The target was a WXG100 family type VII secretion target from Paenibacillus.

Target sequence: MNSGMVRGIAFDCHRLLSPAQECSDKMRAAITGVSGYWVDLGGEEFKQHCEEWIKKMNEFKAAIAQIESNMMKYADKLQVEEERAEAARLKEAERQASERAAAAAAAAAAKSKGKIK

Starting antibody Fv, numbered sequentially along each chain: VH: DVQLQESGPSLVKPSQTLSLTCSVTGDQDSSLAWSWIRKFPGNRLEYMGYVLSGGYADYNPSLKSRISITRDTSKNQYYLDLNSVTTEDTATYYCANNHGAYWGQGTLVTVSA VL: DIVLTQSPATLSVTPGNSVSLSCRASQSIGKDLHWYQQKSHESPRLLIKFASSRASGIPSRFSGSGSGTDFTLSINSVETEDFGMYFCQQIKSIVLTFGGGTKLEIK

A model of the two together, with the target as the first chain:
């Protein structure tokens, strides 16, 4: 699992925030209308139940956002490790190239120095 | 009943940092992610990035080296900082909530010597 | 990056007639596409979510269809207040992108 794949999954979580917020918005609009036409005790009990539901939906939205944040932080950590590993591979490749160049130069120098014959 | 309002300078010189504020009112059921979008002359829209309520932000890769989006939860404000601007950053800047139902009015920022 | 190509760039229509606006994605995005309207000197207004779901308060004359790469916004019996710019937006991947827009104008 690389950092890009983790970021993709985290973004799938991010996309849930929009539909969840819409549900909260619609429920709030509905209970605002109740106050305008259902003013007895039954209307107040319905409104209280809907507000409790909205509170739970807000907790759900917060949990989704926390999961996204945690996964993005994990992806950030993976990316640092990936970049460090890539830097190490490049450093080793450069070292091996220098060793091959030095060996070739030494071989060429040995030839020109007159190991003739 | 959520309302968003962008504020900040309308004129910024090249190489300076563009700093904008989005002020949010009426968000009783707390949106948890807020975005910045800009519209260039010629009607091209670009998504710049977002910030989560906990402070984690993510950005359009084309801007990642010079952008910061942050939040002050006590003021219910969201901030955009765009460093090292050029005339190509001239645009109308909008803040919006994460599901795109609420947008600010937009603020035109001109980058000119 | 996912490129969204909107066509036509400009669409002239007499009020009362119906129109369709096209948005094509460079790769499959499922139904992860939103449509926005933007009139002169106004902010974008969300019309259609997830290709086909009408946003709150949007008149029924607006509808969306499509999935994958080909998407259509339909406006039945265009009214004078419908003239302006229309943008599609993909929400499939982290590099969110918008289409170049279609201008709906009076014929």
């Amino acid at each position: 699992m690389n950092s890009g794949m983790v970021r993709g999954i985290a973004f799938d979580c991010h996309r849930l925030l929009s539909p969840a917020q819409e549900c909260s918005d619609k429920m709030r609009a509905a209970i605002t209308g109740v106050s305008g036409y259902w003013v007895d005790l039954g209307g107040e009990e319905f409104k209280q139940h809907c507000e409790e539901w909205i509170k739970k939906m807000n907790e759900f939205k917060a949990a989704i956002a926390q999961i996204e944040s945690n996964m993005m932080k994990y992806a950030d950590k993976l990316q640092v490790e990936e970049e460090r590993a890539e830097a190490a591979r490049l450093k080793e490749a450069e070292r091996q190239a220098s060793e091959r160049a030095a060996a070739a130069a030494a071989a060429a120098a040995a030839k020109s120095k007159g190991k003739i014959k | 009943d959520v309302q968003l309002q962008e504020s900040g300078p309308s004129l910024v010189k090249p190489s300076q940092t563009l700093s904008l504020t989005c002020s949010v009112t009426g968000d009783q059921d707390s949106s948890l992610a807020w975005s910045w979008i800009r519209k260039f002359p010629g009607n091209r829209l670009e998504y710049m990035g977002y910030v989560l309520s906990g402070g984690y932000a993510d950005y359009n890769p084309s801007l990642k080296s010079r952008i910061s989006i942050t939040r002050d939860t006590s003021k219910n404000q969201y901030y955009l900082d765009l460093n090292s601007v050029t005339t190509e950053d001239t645009a109308t800047y909008y803040c919006a909530n994460n599901h795109g139902a609420y947008w600010g009015q937009g603020t035109l920022v001109t980058v000119s010597a | 990056d996912i490129v969204l190509t909107q066509s036509p760039a400009t669409l002239s229509v007499t009020p009362g007639n119906s129109v369709s606006l096209s948005c094509r994605a460079s790769q499959s995005i499922g139904k992860d596409l939103h449509w926005y309207q933007q009139k002169s000197h106004e902010s974008p207004r969300l019309l259609i979510k997830f290709a086909s779901s009408r946003a709150s308060g949007i008149p029924s004359r607006f509808s969306g269809s499509g999935s994958g790469t080909d998407f259509t916004l339909s406006i039945n019996s265009v009214e004078t207040e419908d003239f302006g710019m229309y943008f599609c937006q993909q929400i499939k991947s982290i590099v969110l992108t918008f289409g170049g827009g279609t201008k709906l104008e009076i014929k």

All structures and outcomes here were computed, and none was tested by experiment.

## Candidate 1

Two substitutions were made in light-chain CDR-L3: S to Y at position 93 and I to A at position 94. S93 had grazed target F11, and I94 had packed against it.

The pair was predicted to improve binding and became the parent sequence. A94 still packed on F11, while Y93 touched it only lightly. A small side chain apparently sufficed at 94, but the contacts did not explain the gain.

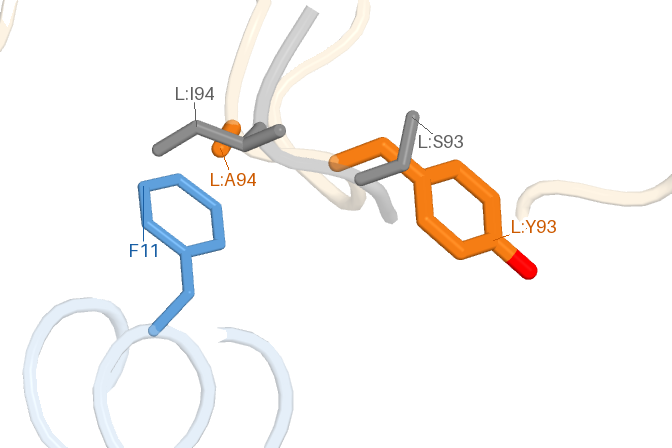
Light-chain S to Y at 93 and I to A at 94 beside target F11, with old side chains gray, new ones orange and target residues blue. Only one of the repeated predictions is pictured each time, with dashes for its possible hydrogen bonds; the text follows the consensus of the predictions, so the two can differ.

## Candidate 2

Heavy-chain CDR-H1 received D to I at position 29 and L to M at position 32. D29 had formed a salt bridge with target R28 and a backbone hydrogen bond to K61, touching I54 and lying near the like-charged D25. L32 had packed against target L17, K61, A62 and A65.

This candidate was less likely to bind, by the model, and the parent sequence stayed. It could not be placed reliably. Isoleucine cannot form a salt bridge, a plausible cost, though the substitutions were not separated.

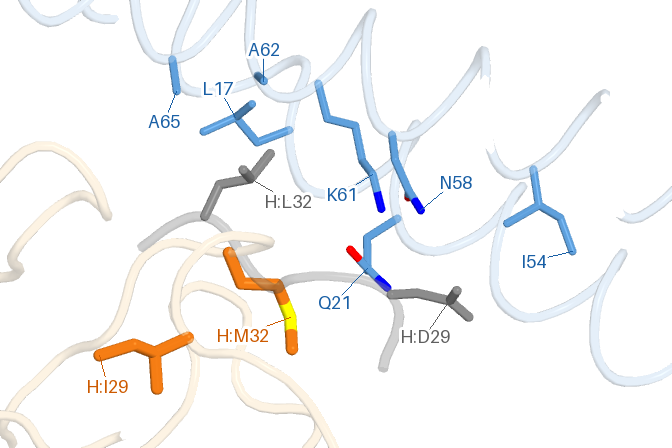
Heavy-chain D to I at 29 and L to M at 32, overlaid on the parent pose near target L17, K61, A62 and A65.

## Candidate 3

The substitutions were heavy-chain Y to F at position 56 and N to D at position 98, with light-chain K to N at position 92. Y56, in CDR-H2, had packed on target M72 and K73 and hydrogen-bonded to D76. N98, in CDR-H3, had hydrogen-bonded to target H14, and K92 had sat near the similarly positive target R15.

Together they were expected to reduce affinity sharply. No dependable pose emerged. Losing the tyrosine hydroxyl that could bond to D76 was one possible cause.

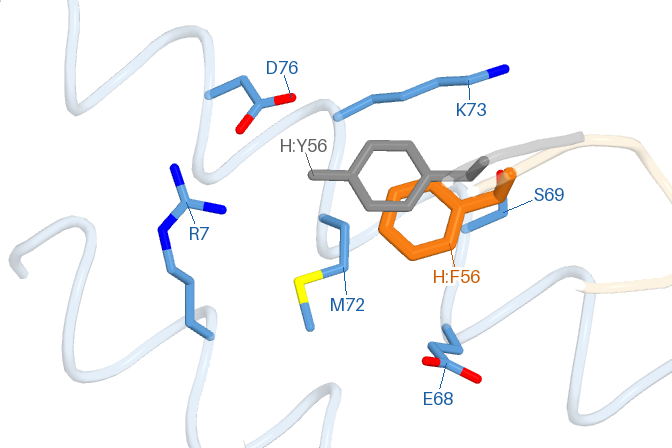
Heavy-chain Y to F at 56, with target M72, K73 and D76.

## Candidate 4

The light chain took D to G at position 32, in CDR-L1, and Y to V at position 93. D32 had formed a salt bridge with target R15, and Y93 had brushed target F11.

The model predicted impaired binding. V93 still brushed F11, but G32 made no lasting contact, so the lost charge pairing with R15 seemed the likelier cause.

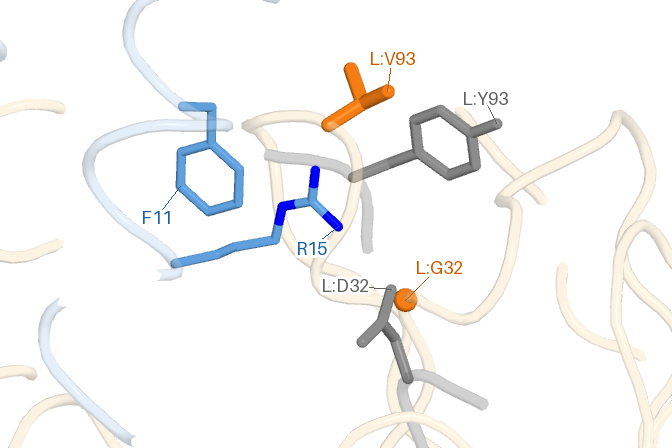
Light-chain D to G at 32 and Y to V at 93, with target F11 and R15.

## Candidate 5

Heavy-chain D to S at position 29 was combined with Y to L at position 56. D29 had paired with target R28, while Y56 had rested on target M72 and K73 and bonded to D76.

Binding was predicted to be greatly impaired, and the placement was uncertain. Serine lacks the charge and leucine the ring and hydroxyl, so both ends of the heavy-chain footprint may have loosened.

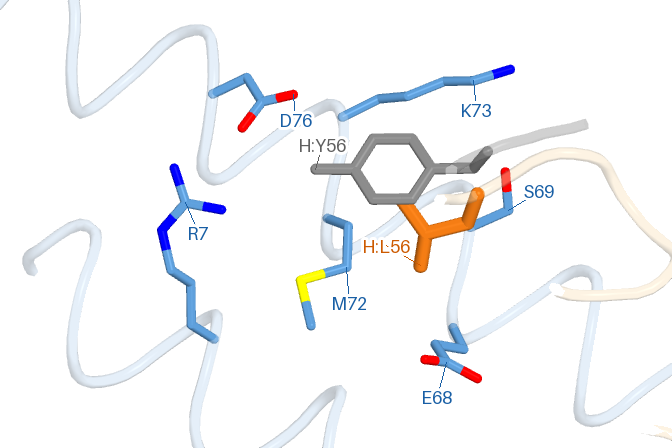
Heavy-chain Y to L at 56, overlaid on the parent pose near target M72, K73 and D76.

## Candidate 6

This candidate carried heavy-chain H to S at position 99, in CDR-H3, and light-chain K to N at framework position 49. H99 had packed on target S18 and Q21, and K49 had formed a salt bridge with target E22.

Affinity was expected to fall. Without a trustworthy pose the cause remained open, though neutral asparagine could not have kept the charge pairing with E22.

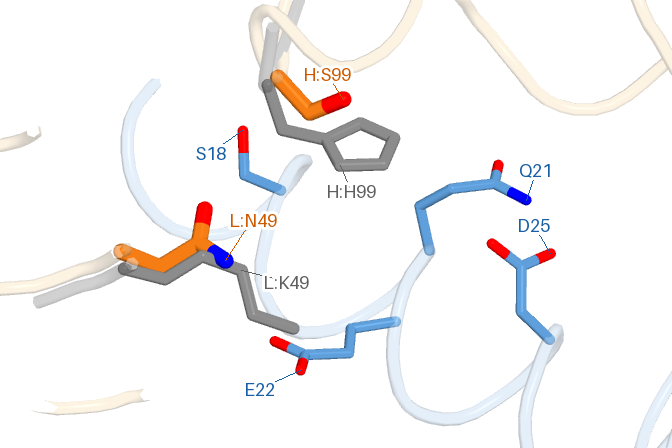
Heavy-chain H to S at 99 and light-chain K to N at 49, with target S18, Q21 and E22.

## Candidate 7

Heavy-chain S to V at position 31 accompanied light-chain Y to W at position 93. The old residues had only skimmed target Q21 and F11, respectively.

Predicted binding was essentially unchanged, and the parent sequence was retained. V31 still skimmed Q21, and W93 made no consistent contact. Both positions probably contributed little in this pose.

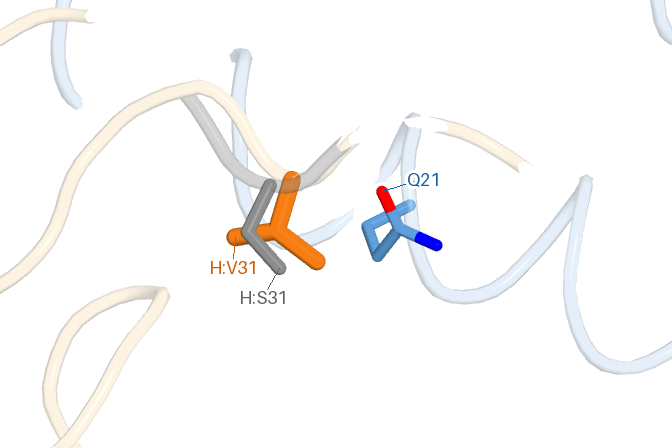
Heavy-chain S to V at 31, beside target Q21.

## Candidate 8

The substitutions were heavy-chain Y to H at position 50, in CDR-H2, and light-chain Y to E at position 93. Y50 had packed on target H14 and E68 and hydrogen-bonded to E68. Y93 had lain at the edge of target F11.

By the model, this candidate was far less likely to bind, and it found no well-defined position. The shorter histidine may have failed to reach E68, although the new charge at 93 could also have contributed.

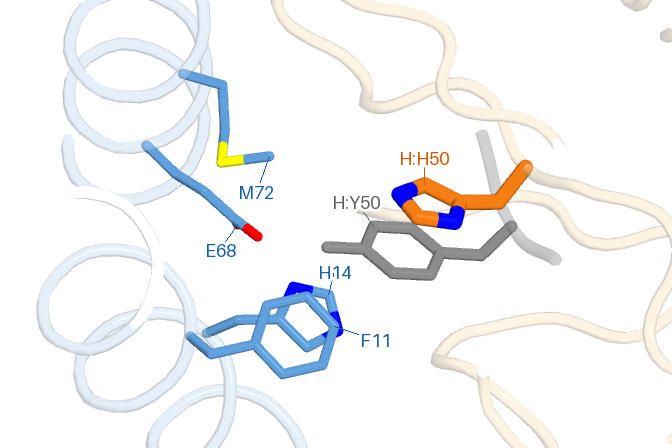
Heavy-chain Y to H at 50, with target H14 and E68.

## Candidate 9

The heavy chain received D to M at position 29 and N to F at position 98. D29 had formed the salt bridge with target R28, and N98 the hydrogen bond to target H14.

A large reduction in affinity was expected. The pose was unresolved, but hydrophobic side chains plausibly suited neither polar partner.

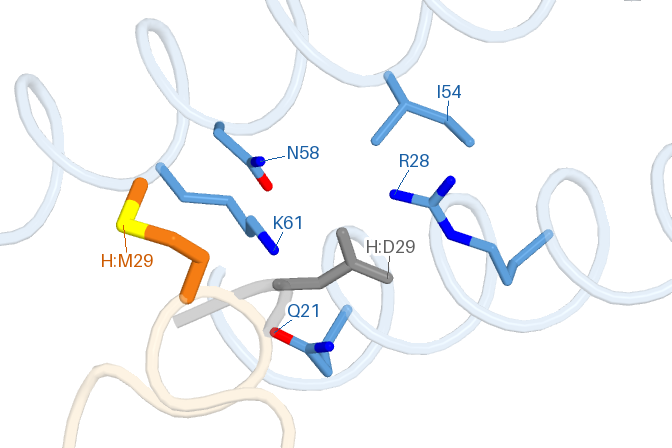
Heavy-chain D to M at 29, overlaid on the parent pose near target R28, N58 and K61.

## Candidate 10

Heavy-chain S to L at position 30 and L to R at position 32 joined light-chain I to L at position 91. S30 had grazed target Q21 and K61, and I91 target F11 and R15. L32 had packed among target L17, K61, A62 and A65.

The combination was predicted to impair binding severely, leaving no credible pose. Arginine at 32 was a likely problem, since it would bring a positive charge into a largely nonpolar patch beside K61.

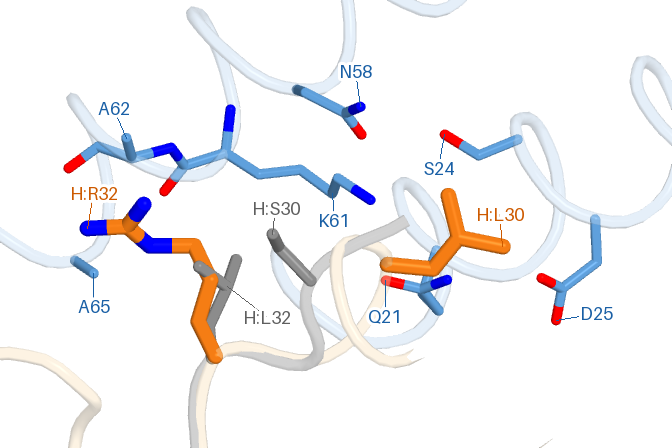
Heavy-chain S to L at 30 and L to R at 32, overlaid on the parent pose near target K61, A62 and A65.

## Candidate 11

Heavy-chain L to M at position 32 and N to D at position 98 were combined with light-chain L to F at position 96, in CDR-L3. L32 had occupied the target patch around L17 and A65, N98 had bonded to target H14, and L96 had packed on target F11.

These substitutions were expected to enhance affinity, and all entered the parent sequence. M32 kept the leucine's contacts, D98 lightly touched target H14 and L17, and F96 packed on both F11 and H14. Light-chain D32 and I91 gained packing on target R15, and I91 added a backbone hydrogen bond to it. The larger aromatic ring may have seated the light chain better, though its effect was not isolated.

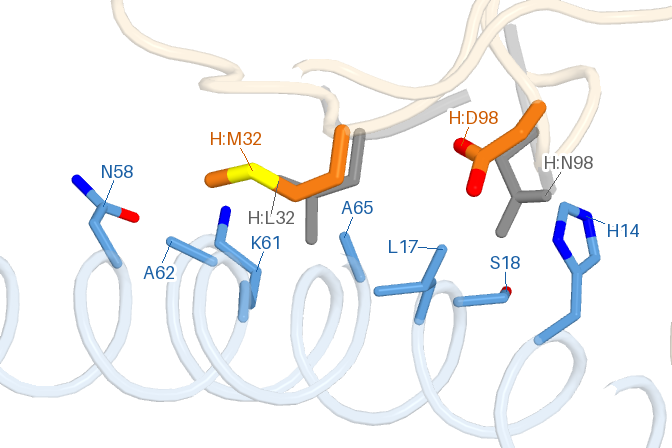
Heavy-chain L to M at 32 and N to D at 98, with target H14, L17, K61, A62 and A65.

## Candidate 12

Heavy-chain Y to F at position 56 was paired with light-chain K to N at position 92. In the new parent sequence, Y56 had packed on target S69, M72 and K73 and bonded to D76. K92 had made a backbone hydrogen bond to target R15 despite their like charges.

The model rated this candidate much less likely to bind and could not settle its position. As in candidate 3, the missing hydroxyl was a suspect, but both candidates also carried N92.

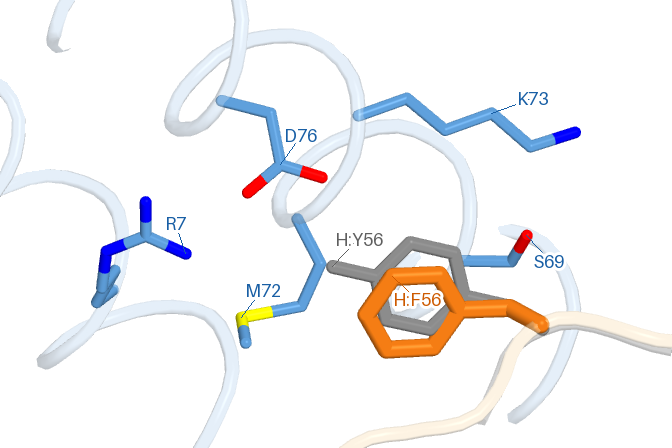
Heavy-chain Y to F at 56, overlaid on the parent pose near target S69, M72, K73 and D76.

## Candidate 13

Here heavy-chain L to N at position 52, in CDR-H2, accompanied light-chain K to N at position 92. L52 had packed on target E68 and S69, and K92 had bonded through its backbone to target R15.

Predicted affinity dropped steeply, with no reliable pose. Polar asparagine may have been a poor replacement for leucine's packing against the helix.

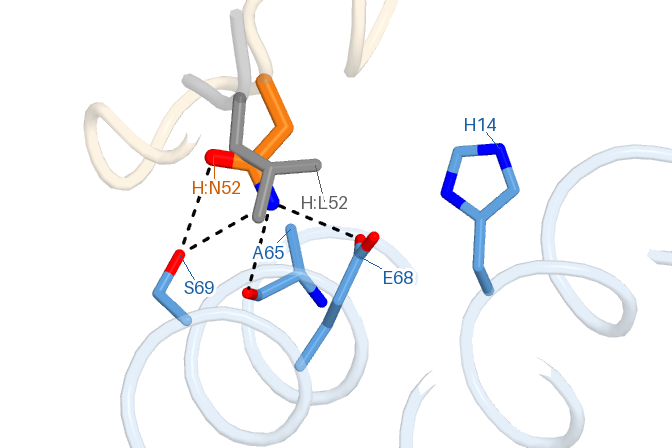
Heavy-chain L to N at 52, with target E68 and S69.

## Candidate 14

The substitutions were heavy-chain S to L at position 53, in CDR-H2, and light-chain K to N at position 92. S53 had just reached target A65, and K92 had bonded to target R15.

They were predicted to impair binding. L53 packed on target A62, while N92 only grazed target F11 and R15. Heavy-chain D29 lost its backbone bond to target K61, and Y50 its packing on target H14. New contacts, including a salt bridge from light-chain K49 to target D25, apparently did not compensate. The bulkier leucine may have disturbed the fit.

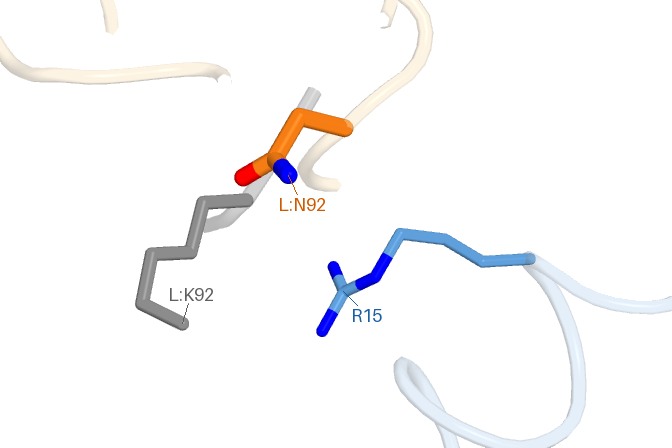
Light-chain K to N at 92, beside target R15.

## Candidate 15

Heavy-chain S to L at position 53 was combined with Y to F at position 56. S53 had brushed target A65, and Y56 had packed on target S69, M72 and K73 and bonded to D76.

This pair was expected to reduce affinity greatly. L53 found no stable contact, and F56 kept the packing but lost the bond to D76. Candidate 14 shared L53 and suffered less, which suggested that the hydroxyl mattered.

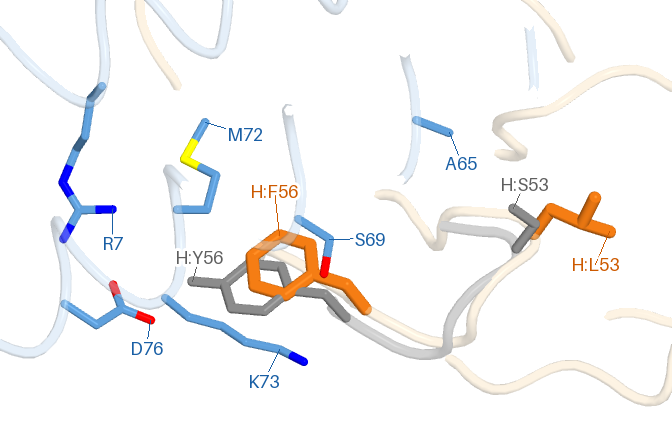
Heavy-chain S to L at 53 and Y to F at 56, with target A65, M72, K73 and D76.

## Candidate 16

The heavy chain took Q to W at position 28, in CDR-H1, and Y to A at position 56. Q28 had lightly touched target R28, and Y56 had spanned target S69, M72, K73 and D76.

The candidate was far less likely to bind, by the model, and its placement was doubtful. Alanine removed both ring and hydroxyl, probably a heavy cost whatever the tryptophan did.

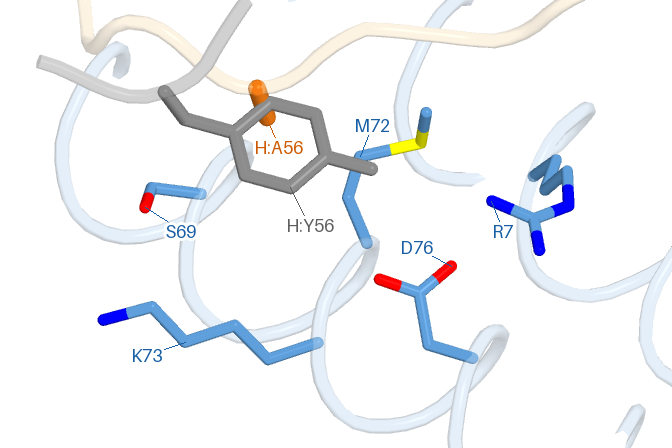
Heavy-chain Y to A at 56, with target S69, M72, K73 and D76.

## Candidate 17

Heavy-chain L to N at position 52 came with H to Y at position 99. L52 had packed on target E68 and S69, and H99 on target S18 and Q21.

The prediction was for impaired binding. N52 packed on E68 and hydrogen-bonded to S69, and Y99 kept the histidine's contacts, but the pose shifted. Heavy-chain D29 and S30 lost backbone bonds to target K61, although D29 gained a salt bridge to it. The rearrangement may have cost more than the new bonds returned.

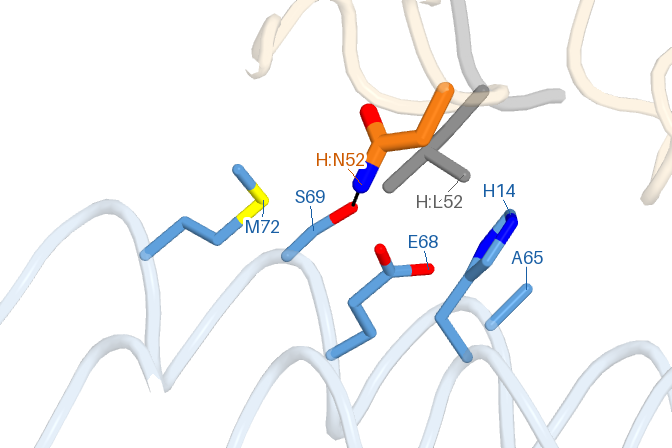
Heavy-chain L to N at 52, with target A65, E68 and S69.

## Candidate 18

Heavy-chain H to G at position 99 was paired with light-chain K to N at position 92. H99 had packed on target S18 and Q21, and K92 had bonded to target R15 while placing a like charge beside it.

The pair was expected to enhance affinity and was carried forward. G99 only grazed S18, and N92 kept the backbone bond without the repulsion. Light-chain Y93 now packed on target R7 and bonded to the backbone of G4. Heavy-chain D29 gained a hydrogen bond to target N58, while S30 lost its backbone bond to K61. Every earlier candidate with N92 had fared worse, so any benefit from removing the charge probably depended on the accompanying substitutions.

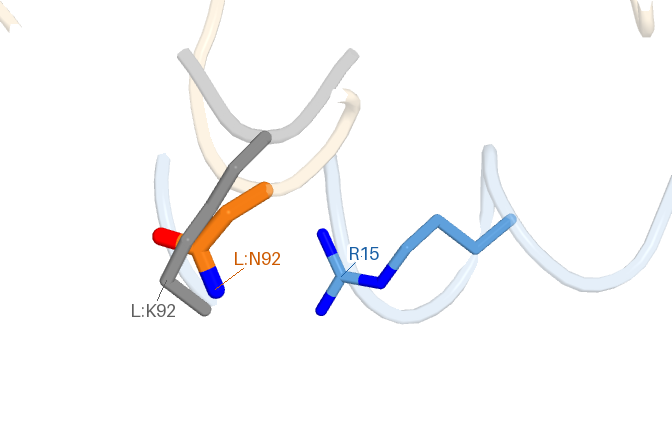
Light-chain K to N at 92, beside target R15.

## Final design

Candidate 18 was the best overall and was predicted to bind far better than the starting antibody, with moderate confidence in its interface. It carried heavy-chain M32, D98 and G99 and light-chain N92, Y93, A94 and F96.

Final sequence: VH: DVQLQESGPSLVKPSQTLSLTCSVTGDQDSSMAWSWIRKFPGNRLEYMGYVLSGGYADYNPSLKSRISITRDTSKNQYYLDLNSVTTEDTATYYCANDGGAYWGQGTLVTVSA VL: DIVLTQSPATLSVTPGNSVSLSCRASQSIGKDLHWYQQKSHESPRLLIKFASSRASGIPSRFSGSGSGTDFTLSINSVETEDFGMYFCQQINYAVFTFGGGTKLEIK

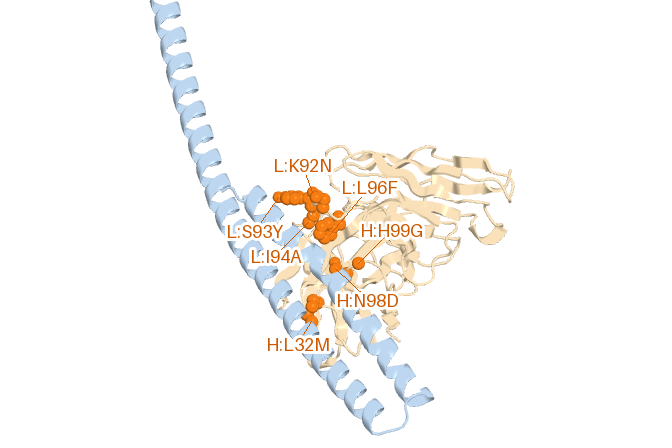
The final complex, with the target pale blue, the antibody pale orange and side chains that differ from the start as orange spheres.

## What the predictions favored

On the heavy chain, the predictions favored tyrosine at 56, packing on target M72 and K73 and bonding to D76, and tyrosine at 50 against target H14 and E68. They favored a flexible hydrophobic residue at 32 for the target patch around L17 and A65, leucine at 52 against target E68 and S69, and a small polar or acidic residue at 98 beside target H14. Position 99 needed no large side chain in the final combination.

Complementary charges ran along one target helix: heavy-chain D29 met R28, light-chain D32 met R15, and light-chain K49 met E22. The light chain did best with an aromatic residue at 96 against target F11 and H14, tyrosine at 93, alanine at 94 and, alongside heavy-chain G99, neutral asparagine at 92.

The predictions argued against removing those salt bridges, replacing heavy-chain Y50, L52 or Y56, and placing arginine at heavy-chain 32 or leucine at 53. Because every candidate combined substitutions, these preferences remained inferences.